Scientist: How can a small helical binder cover a surface where alanines and larger hydrophobic side chains lie among charged and polar ones? The target is a helicase associated domain-containing protein from Streptomycetaceae.

Its sequence: MQPLQAPSPTPAAGRAAKGPSKASQAFQRGLAALTQYIAREGHHRVPRSHTEQITVEGEVTPVRLGVFMSNTKQRRDKLGDPQRAALRELGIEWA

The starting minibinder, 84 residues long: GSEGLAILIRIVQIVRRAVRRRRGRRQLRKLLRVLKIIVREAIREARRRNRKSRREYRILRKLIREVERLLRELEREDRRRRSD

Structure prediction before any mutation:
Amino acid sequence: MQPLQAPSPTPAAGRAAKGPSKASQAFQRGLAALTQYIAREGHHRVPRSHTEQITVEGEVTPVRLGVFMSNTKQRRDKLGDPQRAALRELGIEWA
Amino acid sequence: GSEGLAILIRIVQIVRRAVRRRRGRRQLRKLLRVLKIIVREAIREARRRNRKSRREYRILRKLIREVERLLRELEREDRRRRSD
């Protein structure tokens, strides 16, 4: 009879924080919501509490766009290089 | 992943429609430049994965061409407006 197993293998996903597509997908959802908002409103001044509904492949998904704008502004140093370049392109109106 | 690709496709569709409606064009140009950066990075990653991302690579190449086309369209429209 074998004793207890070595620790659970778990969630390699939790370890590879850099580069996982999960963070990129969240940023991309924020971009989708922002794009839709701008297309409708003609500007990018998003109220802090605003939630925008987006549709991807037929599924409606709410995005807390006001929170996305605020979090992205505050967390620029924690983003990957492509995301930082993207924010730089948009940056004046968010900073 | 494939969900990220679907989101990028949706964004391009939204921008294409918005360019025709002429609302928020300055901000949409900024978003298209952001999309260009993100799609280029996705192309680079798909190239590294080559074997399993060949279809994704082809779609991303089409997306980057569409983003560049929309940028040119917005720039052409801006020039016309200034000459009036």
């Amino acid at each position: 009879m074998q004793p207890l197993q070595a620790p659970s293998p778990t969630p390699a996903a939790g370890r590879a924080a850099k580069g996982p597509s999960k963070a990129s997908q969240a940023f991309q959802r924020g971009l989708a919501a922002l794009t839709q908002y701008i297309a409708r409103e003609g500007h990018h001044r998003v109220p802090r509490s605003h939630t925008e509904q987006i549709t991807v492949e037929g599924e409606v998904t709410p995005v807390r766009l006001g929170v996305f704008m605020s979090n992205t502004k505050q967390r620029r140093d924690k983003l990957g290089d492509p995301q930082r370049a993207a924010l730089r392109e948009l940056g004046i109106e968010w900073a | 992943g494939s969900e990220g690709l679907a989101i990028l496709i949706r964004i391009v569709q939204i921008v294409r429609r918005a360019v025709r409606r002429r609302r928020g064009r300055r901000q949409l140009r900024k978003l298209l430049r952001v999309l260009k950066i993100i799609v280029r990075e996705a192309i680079r990653e798909a190239r590294r994965r080559n074997r399993k991302s060949r279809r994704e690579y082809r779609i991303l190449r089409k997306l980057i061409r569409e983003v560049e086309r929309l940028l040119r369209e917005l720039e052409r429209e801006d020039r016309r407006r200034r000459s009036d």

Colleague: It has to bury the nonpolar parts while leaving charges a partner or access to water. Every structure and binding outcome here is computed, and none is measured. Each variant is compared with the baseline, the best binder so far.

Scientist: Binder Gly1, in the terminal loop, only grazes target Ser21. Does predicted binding survive G1P intact?

Colleague: Yes, it is about the same. Pro1 brushes target Glu57 instead, and probably neither residue engages enough to matter. The starting design remains the baseline.

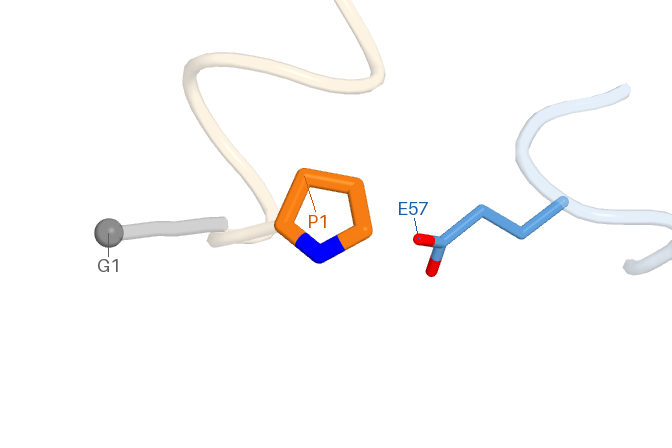
G1P near target Glu57, with the old residue gray, the new one orange and target residues blue, as in all close-ups. Throughout, dashed lines are the polar contacts of just the one model drawn; the description keeps to bonds found in a majority of the models.

Scientist: Ile38, on the binder's second helix, rests against target Phe27. Describe the change in predicted affinity from I38L.

Colleague: Predicted affinity falls sharply. Leu38 meets target Leu31 instead, the binder shifts, and binder Lys30 loses its salt bridge to target Glu93. Moving the side chain's branch point may be enough to reseat the helix. Ile38 stays.

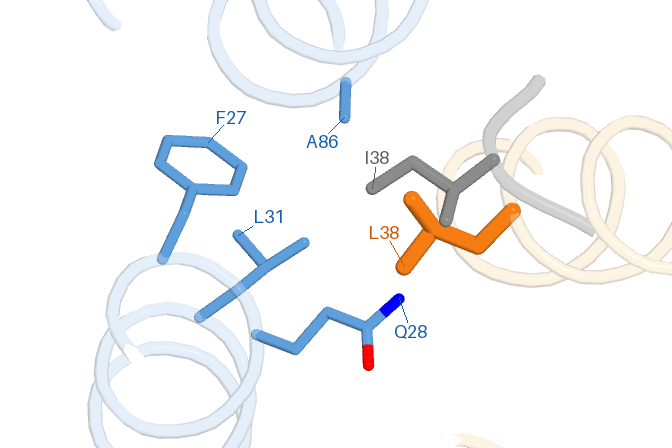
I38L with target Phe27, Gln28, Leu31 and Ala86.

Scientist: Gly4, on the binder's first helix, lightly contacts target Gln25 and Gln28. In which direction does G4L push predicted binding?

Colleague: Steeply downward, and the binder can no longer be placed reliably. There may be too little room for leucine here, so glycine is kept.

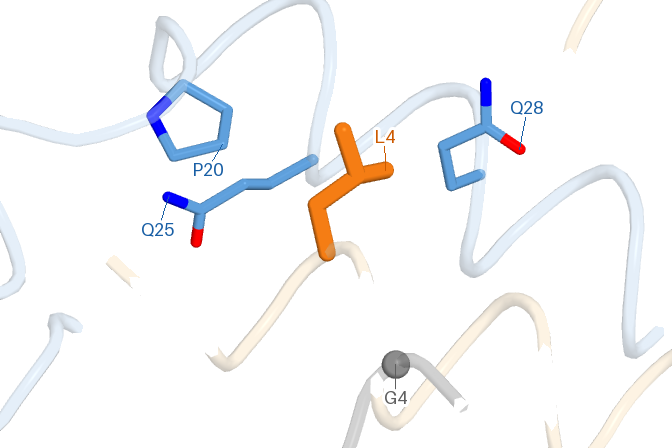
G4L with target Pro20, Gln25 and Gln28.

Scientist: Binder Ala18, on the first helix, touches target Ala39, and binder Leu28, on the second, touches target Ile38. Does binding survive A18F+L28V?

Colleague: No, it is predicted to weaken greatly, and the pair is dropped. The bound arrangement becomes uncertain. Phenylalanine could crowd a spot that fits alanine, but the two effects cannot be separated.

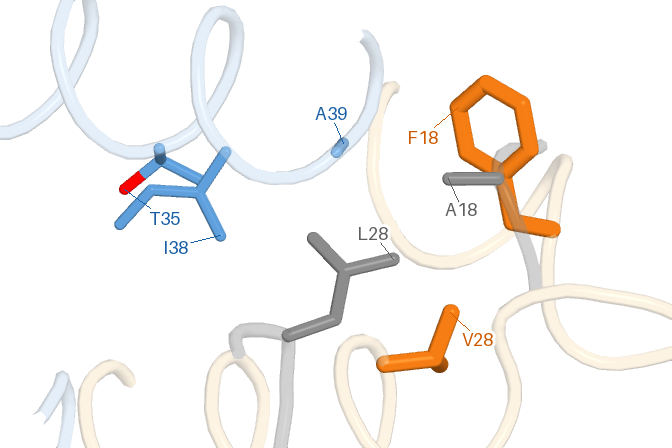
A18F+L28V with target Thr35, Ile38 and Ala39.

Scientist: L28E+I37V replaces that same leucine along with binder Ile37, which lies against target Pro82 and Ala85. What happens to predicted affinity?

Colleague: It falls a long way. Glu28 finds no stable partner, and Val37 keeps only target Pro82. The binder moves, and its Ile11 leaves target Thr35. Reduced nonpolar contact is a plausible cause, through either substitution or both. Neither is kept.

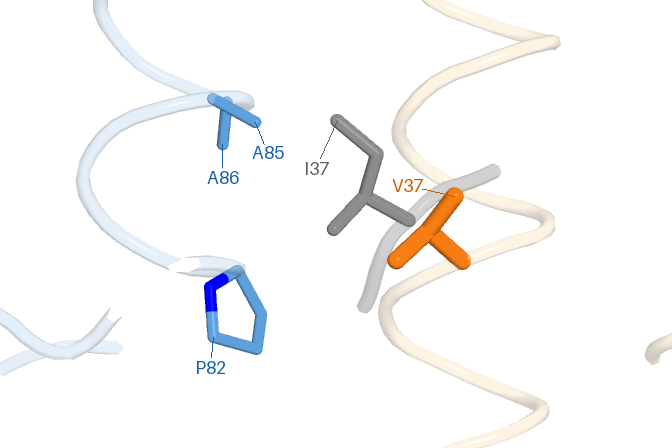
I37V with target Pro82, Ala85 and Ala86.

Scientist: Arg23, in the loop between the binder's helices, hydrogen-bonds to the backbone of target Arg40. Which way does R23D push binding?

Colleague: Far downward in the prediction, with no dependable placement. Aspartate's short, negative side chain cannot donate a hydrogen bond as arginine's does, which may explain the loss. Arg23 remains.

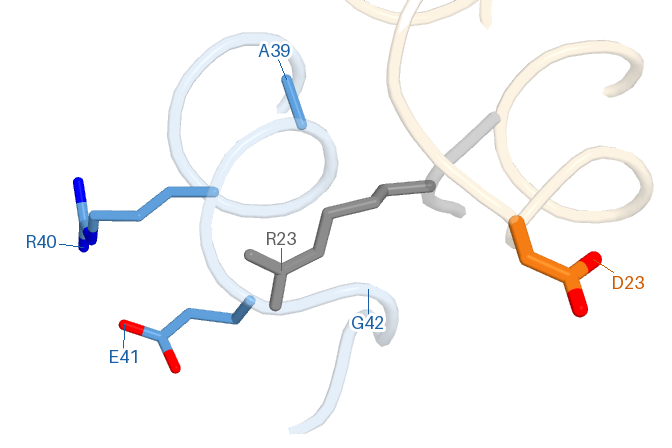
R23D with target Ala39, Arg40, Glu41 and Gly42.

Scientist: Binder Arg10, on the first helix, hydrogen-bonds to the backbone of target Thr55, while binder Lys30, on the second, pairs with target Glu93. Does binding survive R10F+K30P intact?

Colleague: Yes, and it is predicted to improve, so this becomes the baseline. Phe10 nestles among target Ala32, Ile54, Thr55 and Val56. Pro30 meets target Glu93 and Trp94, and binder Arg33 takes over the salt bridge to Glu93. An aromatic ring plausibly suits that largely nonpolar patch between helix and strand, although neither substitution can be credited alone.

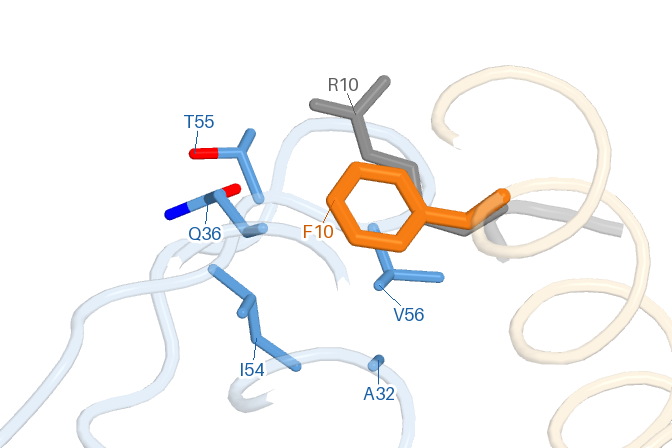
R10F with target Ala32, Gln36, Ile54, Thr55 and Val56.

Scientist: In this baseline, binder Ile7 touches target Gln28, and binder Gln27 touches target Ile38, His43 and His44. How does predicted affinity change with I7V+Q27I?

Colleague: It drops steeply, so both are set aside. Val7 reaches target Gln28, Arg29 and Val56, but Ile27 keeps only target Ile38. Binder Leu28 and Pro30 lose contacts, and binder Leu31 trades target Leu34 for Leu90. A disturbed second helix may be the cost, whichever substitution causes it.

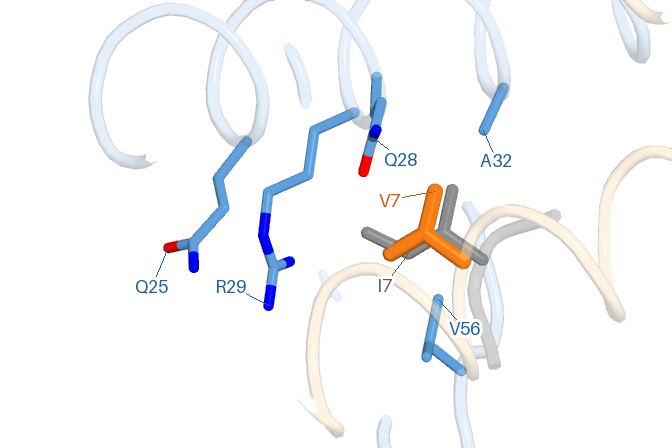
I7V with target Gln25, Gln28, Arg29, Ala32 and Val56.

Scientist: Binder Glu3 now just skims target Gln25, whereas binder Leu31 sits among target Leu34, Thr35, Ile38 and Trp94. Where does E3S+L31Q push predicted binding?

Colleague: Sharply downward, leaving no trustworthy arrangement, and the baseline stands. I suspect the polar glutamine in a hydrophobic patch, since burying an amide without partners is costly, but this variant does not isolate it.

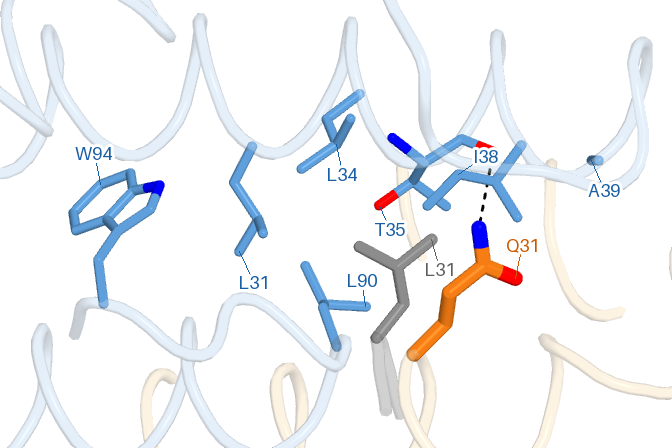
L31Q with nearby target residues including Leu34, Thr35, Ile38 and Trp94.

Scientist: E3Q changes only that glutamate beside target Gln25. Does predicted binding come through intact?

Colleague: Yes, essentially unchanged. Gln3 makes the same glancing contact, though binder Leu28 slips off target Ile38. The negative charge seems dispensable here, but with no gain, Glu3 is retained.

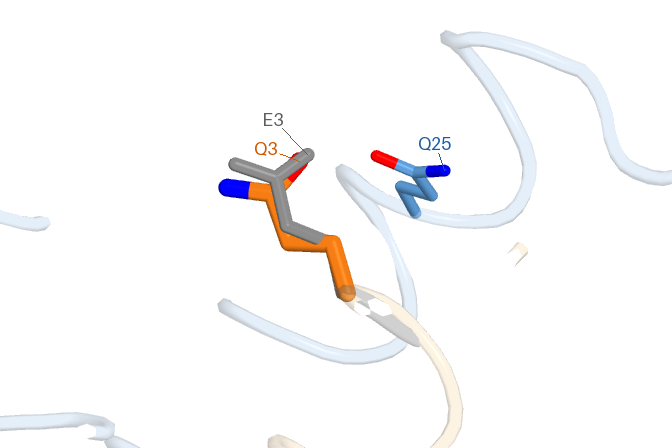
E3Q beside target Gln25.

Scientist: Binder Leu28 still leans on target Ile38 in the baseline. Describe the effect of L28I on affinity.

Colleague: Predicted affinity falls heavily, and the substitution is discarded. Ile28 has no consistent target contact, binder Phe10 loses target Val56, and binder Ile14 loses target Thr35. Branching next to the backbone might alter how the binder's helices sit together.

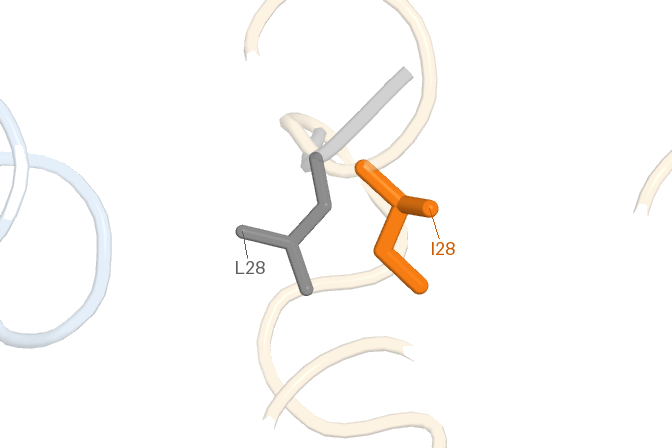
L28I, with no target residue close enough to be drawn.

Scientist: And in which direction does L28K, at that same contact with target Ile38, push binding?

Colleague: Upward, by prediction, making it the baseline. Lys28 has no lasting target contact either, but the binder shifts. Its Arg21 hydrogen-bonds to the backbone of target Ala39, and its Ile38 reaches target Leu31. Meanwhile its Phe10 leaves target Val56, and its Ile11 leaves target Leu31 and Thr35. These mixed changes do not explain the gain. Perhaps a flexible, positive side chain supports a placement that isoleucine, valine and glutamate do not.

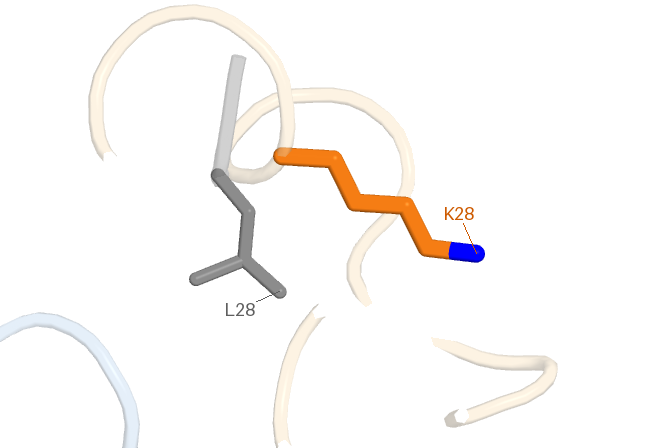
L28K, with no target residue within drawing distance.

Scientist: Binder Pro30 now only brushes target Glu89. Does binding survive P30H intact?

Colleague: No, it is expected to weaken. His30 lies against target Glu89 and hydrogen-bonds to it, but binder Arg21 loses its hydrogen bond, and binder Val34 and Ile38 lose target Ala86 and Leu31, respectively. The local gain apparently fails to repay those losses. Proline stays.

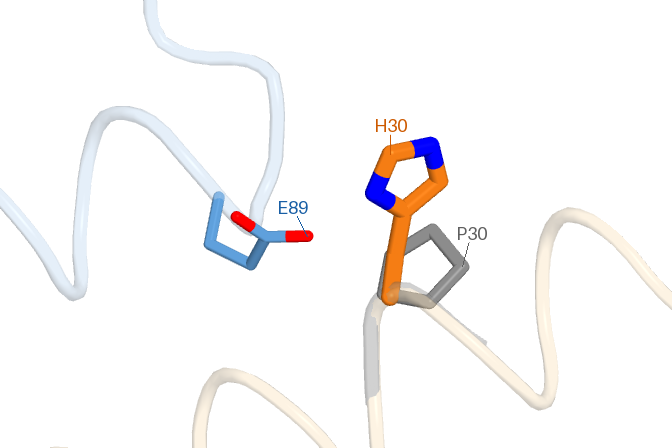
P30H beside target Glu89.

Scientist: What does P30Y, at the same spot by target Glu89, do to predicted affinity?

Colleague: It falls greatly, and no reliable complex emerges to show why. The large ring may not fit, or proline's backbone constraint may matter. The baseline is unchanged.

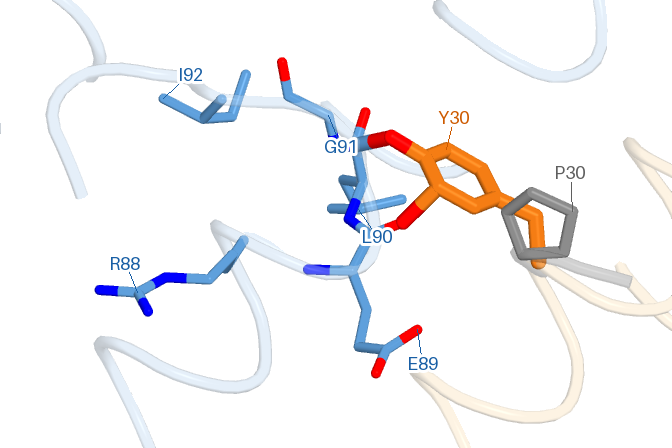
P30Y with target Arg88, Glu89, Leu90, Gly91 and Ile92.

Scientist: Binder Ile37 covers target Pro82, Ala85 and Ala86. Which way does I37R move predicted binding?

Colleague: Downward. Arg37 keeps both alanines and forms a salt bridge with target Glu89, but gives up Pro82. A charge pair competing with water probably cannot replace isoleucine's fit on this nonpolar patch, so Ile37 is kept.

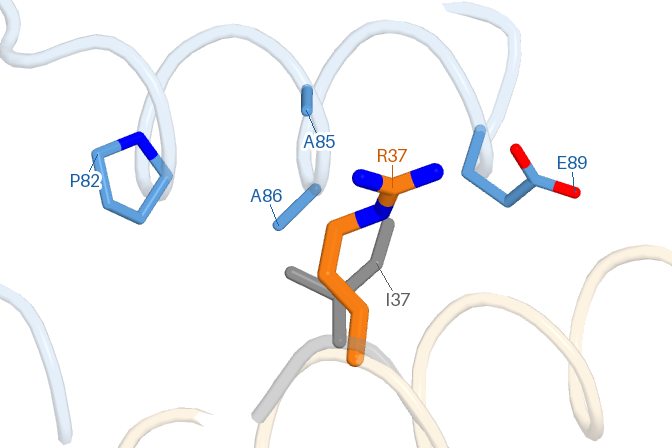
I37R with target Pro82, Ala85, Ala86 and Glu89.

Scientist: P30I puts a branched hydrocarbon where the proline grazes target Glu89. Does binding hold up?

Colleague: No, modelled binding weakens severely. Ile30 contacts target Leu90, while binder Val34 again loses target Ala86. Histidine, tyrosine and isoleucine all fare worse than proline, suggesting that its compactness or backbone geometry helps seat this helix. Pro30 carries forward.

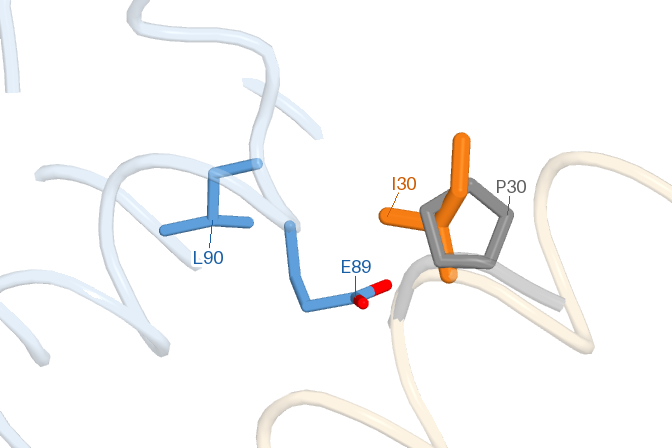
P30I with target Glu89 and Leu90.

Scientist: Binder Val34, on the second helix, touches target Ala86, Glu89 and Leu90. Describe the change in predicted affinity from V34A.

Colleague: Predicted affinity rises, and the substitution is adopted. Ala34 keeps target Ala86 and Leu90 but no longer reaches Glu89. Binder Ile38 gains target Ala86, and binder Ile11 recovers target Thr35. Alanine favors helices, and its small size may let its neighbors settle closer to the target.

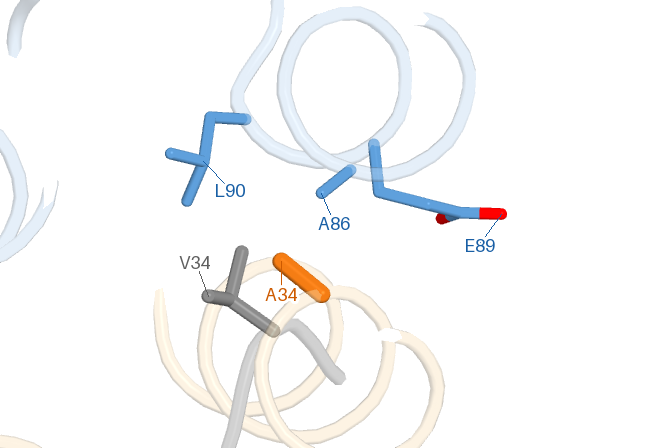
V34A with target Ala86, Glu89 and Leu90.

Scientist: Which design comes out best overall?

Colleague: The one carrying R10F+L28K+K30P+V34A. Its predicted binding is far better than the starting design's, and its interface is modelled with confidence.

Its sequence: GSEGLAILIFIVQIVRRAVRRRRGRRQKRPLLRALKIIVREAIREARRRNRKSRREYRILRKLIREVERLLRELEREDRRRRSD

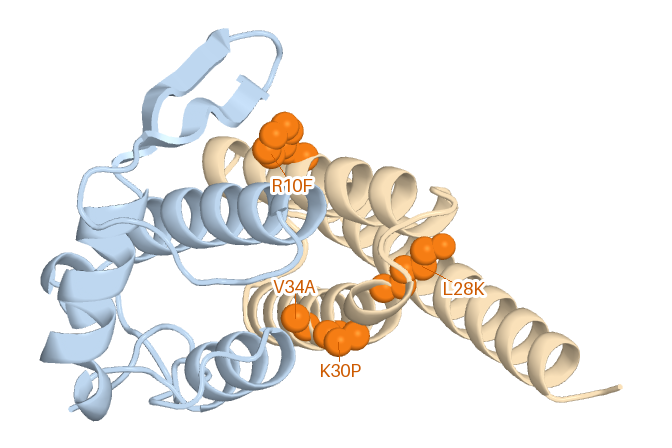
The final complex, with the target pale blue, the binder pale orange and the side chains that differ from the start as orange spheres.

Scientist: So what does this target want from a binder?

Colleague: The predictions favor two helices presenting a closely fitted, mostly hydrophobic face. On the first, binder Ile7, Ile11 and Ile14 follow the target helix from Gln28 to Gln36, while aromatic Phe10 spans target Ala32, Ile54 and Thr55. On the second, binder Leu31 covers target Ile38 and Ala39, and a small Ala34 fits against target Ala86 and Leu90. Binder Ile37 covers the patch around target Pro82, and binder Ile38 meets target Leu31 and Ala86. Binder Glu3 and Arg33 add salt bridges to target Arg29 and Glu89, though the first charge looks optional in an earlier baseline.

Beside that face, the predictions favor lysine at binder position 28 and proline at 30, even without firm target contacts. They disfavor leucine at 4 or 38, aspartate at 23, isoleucine at 28, bulkier residues at 30 and, less certainly, a polar residue at 31. They also argue against giving up nonpolar fit for an extra hydrogen bond or salt bridge to target Glu89.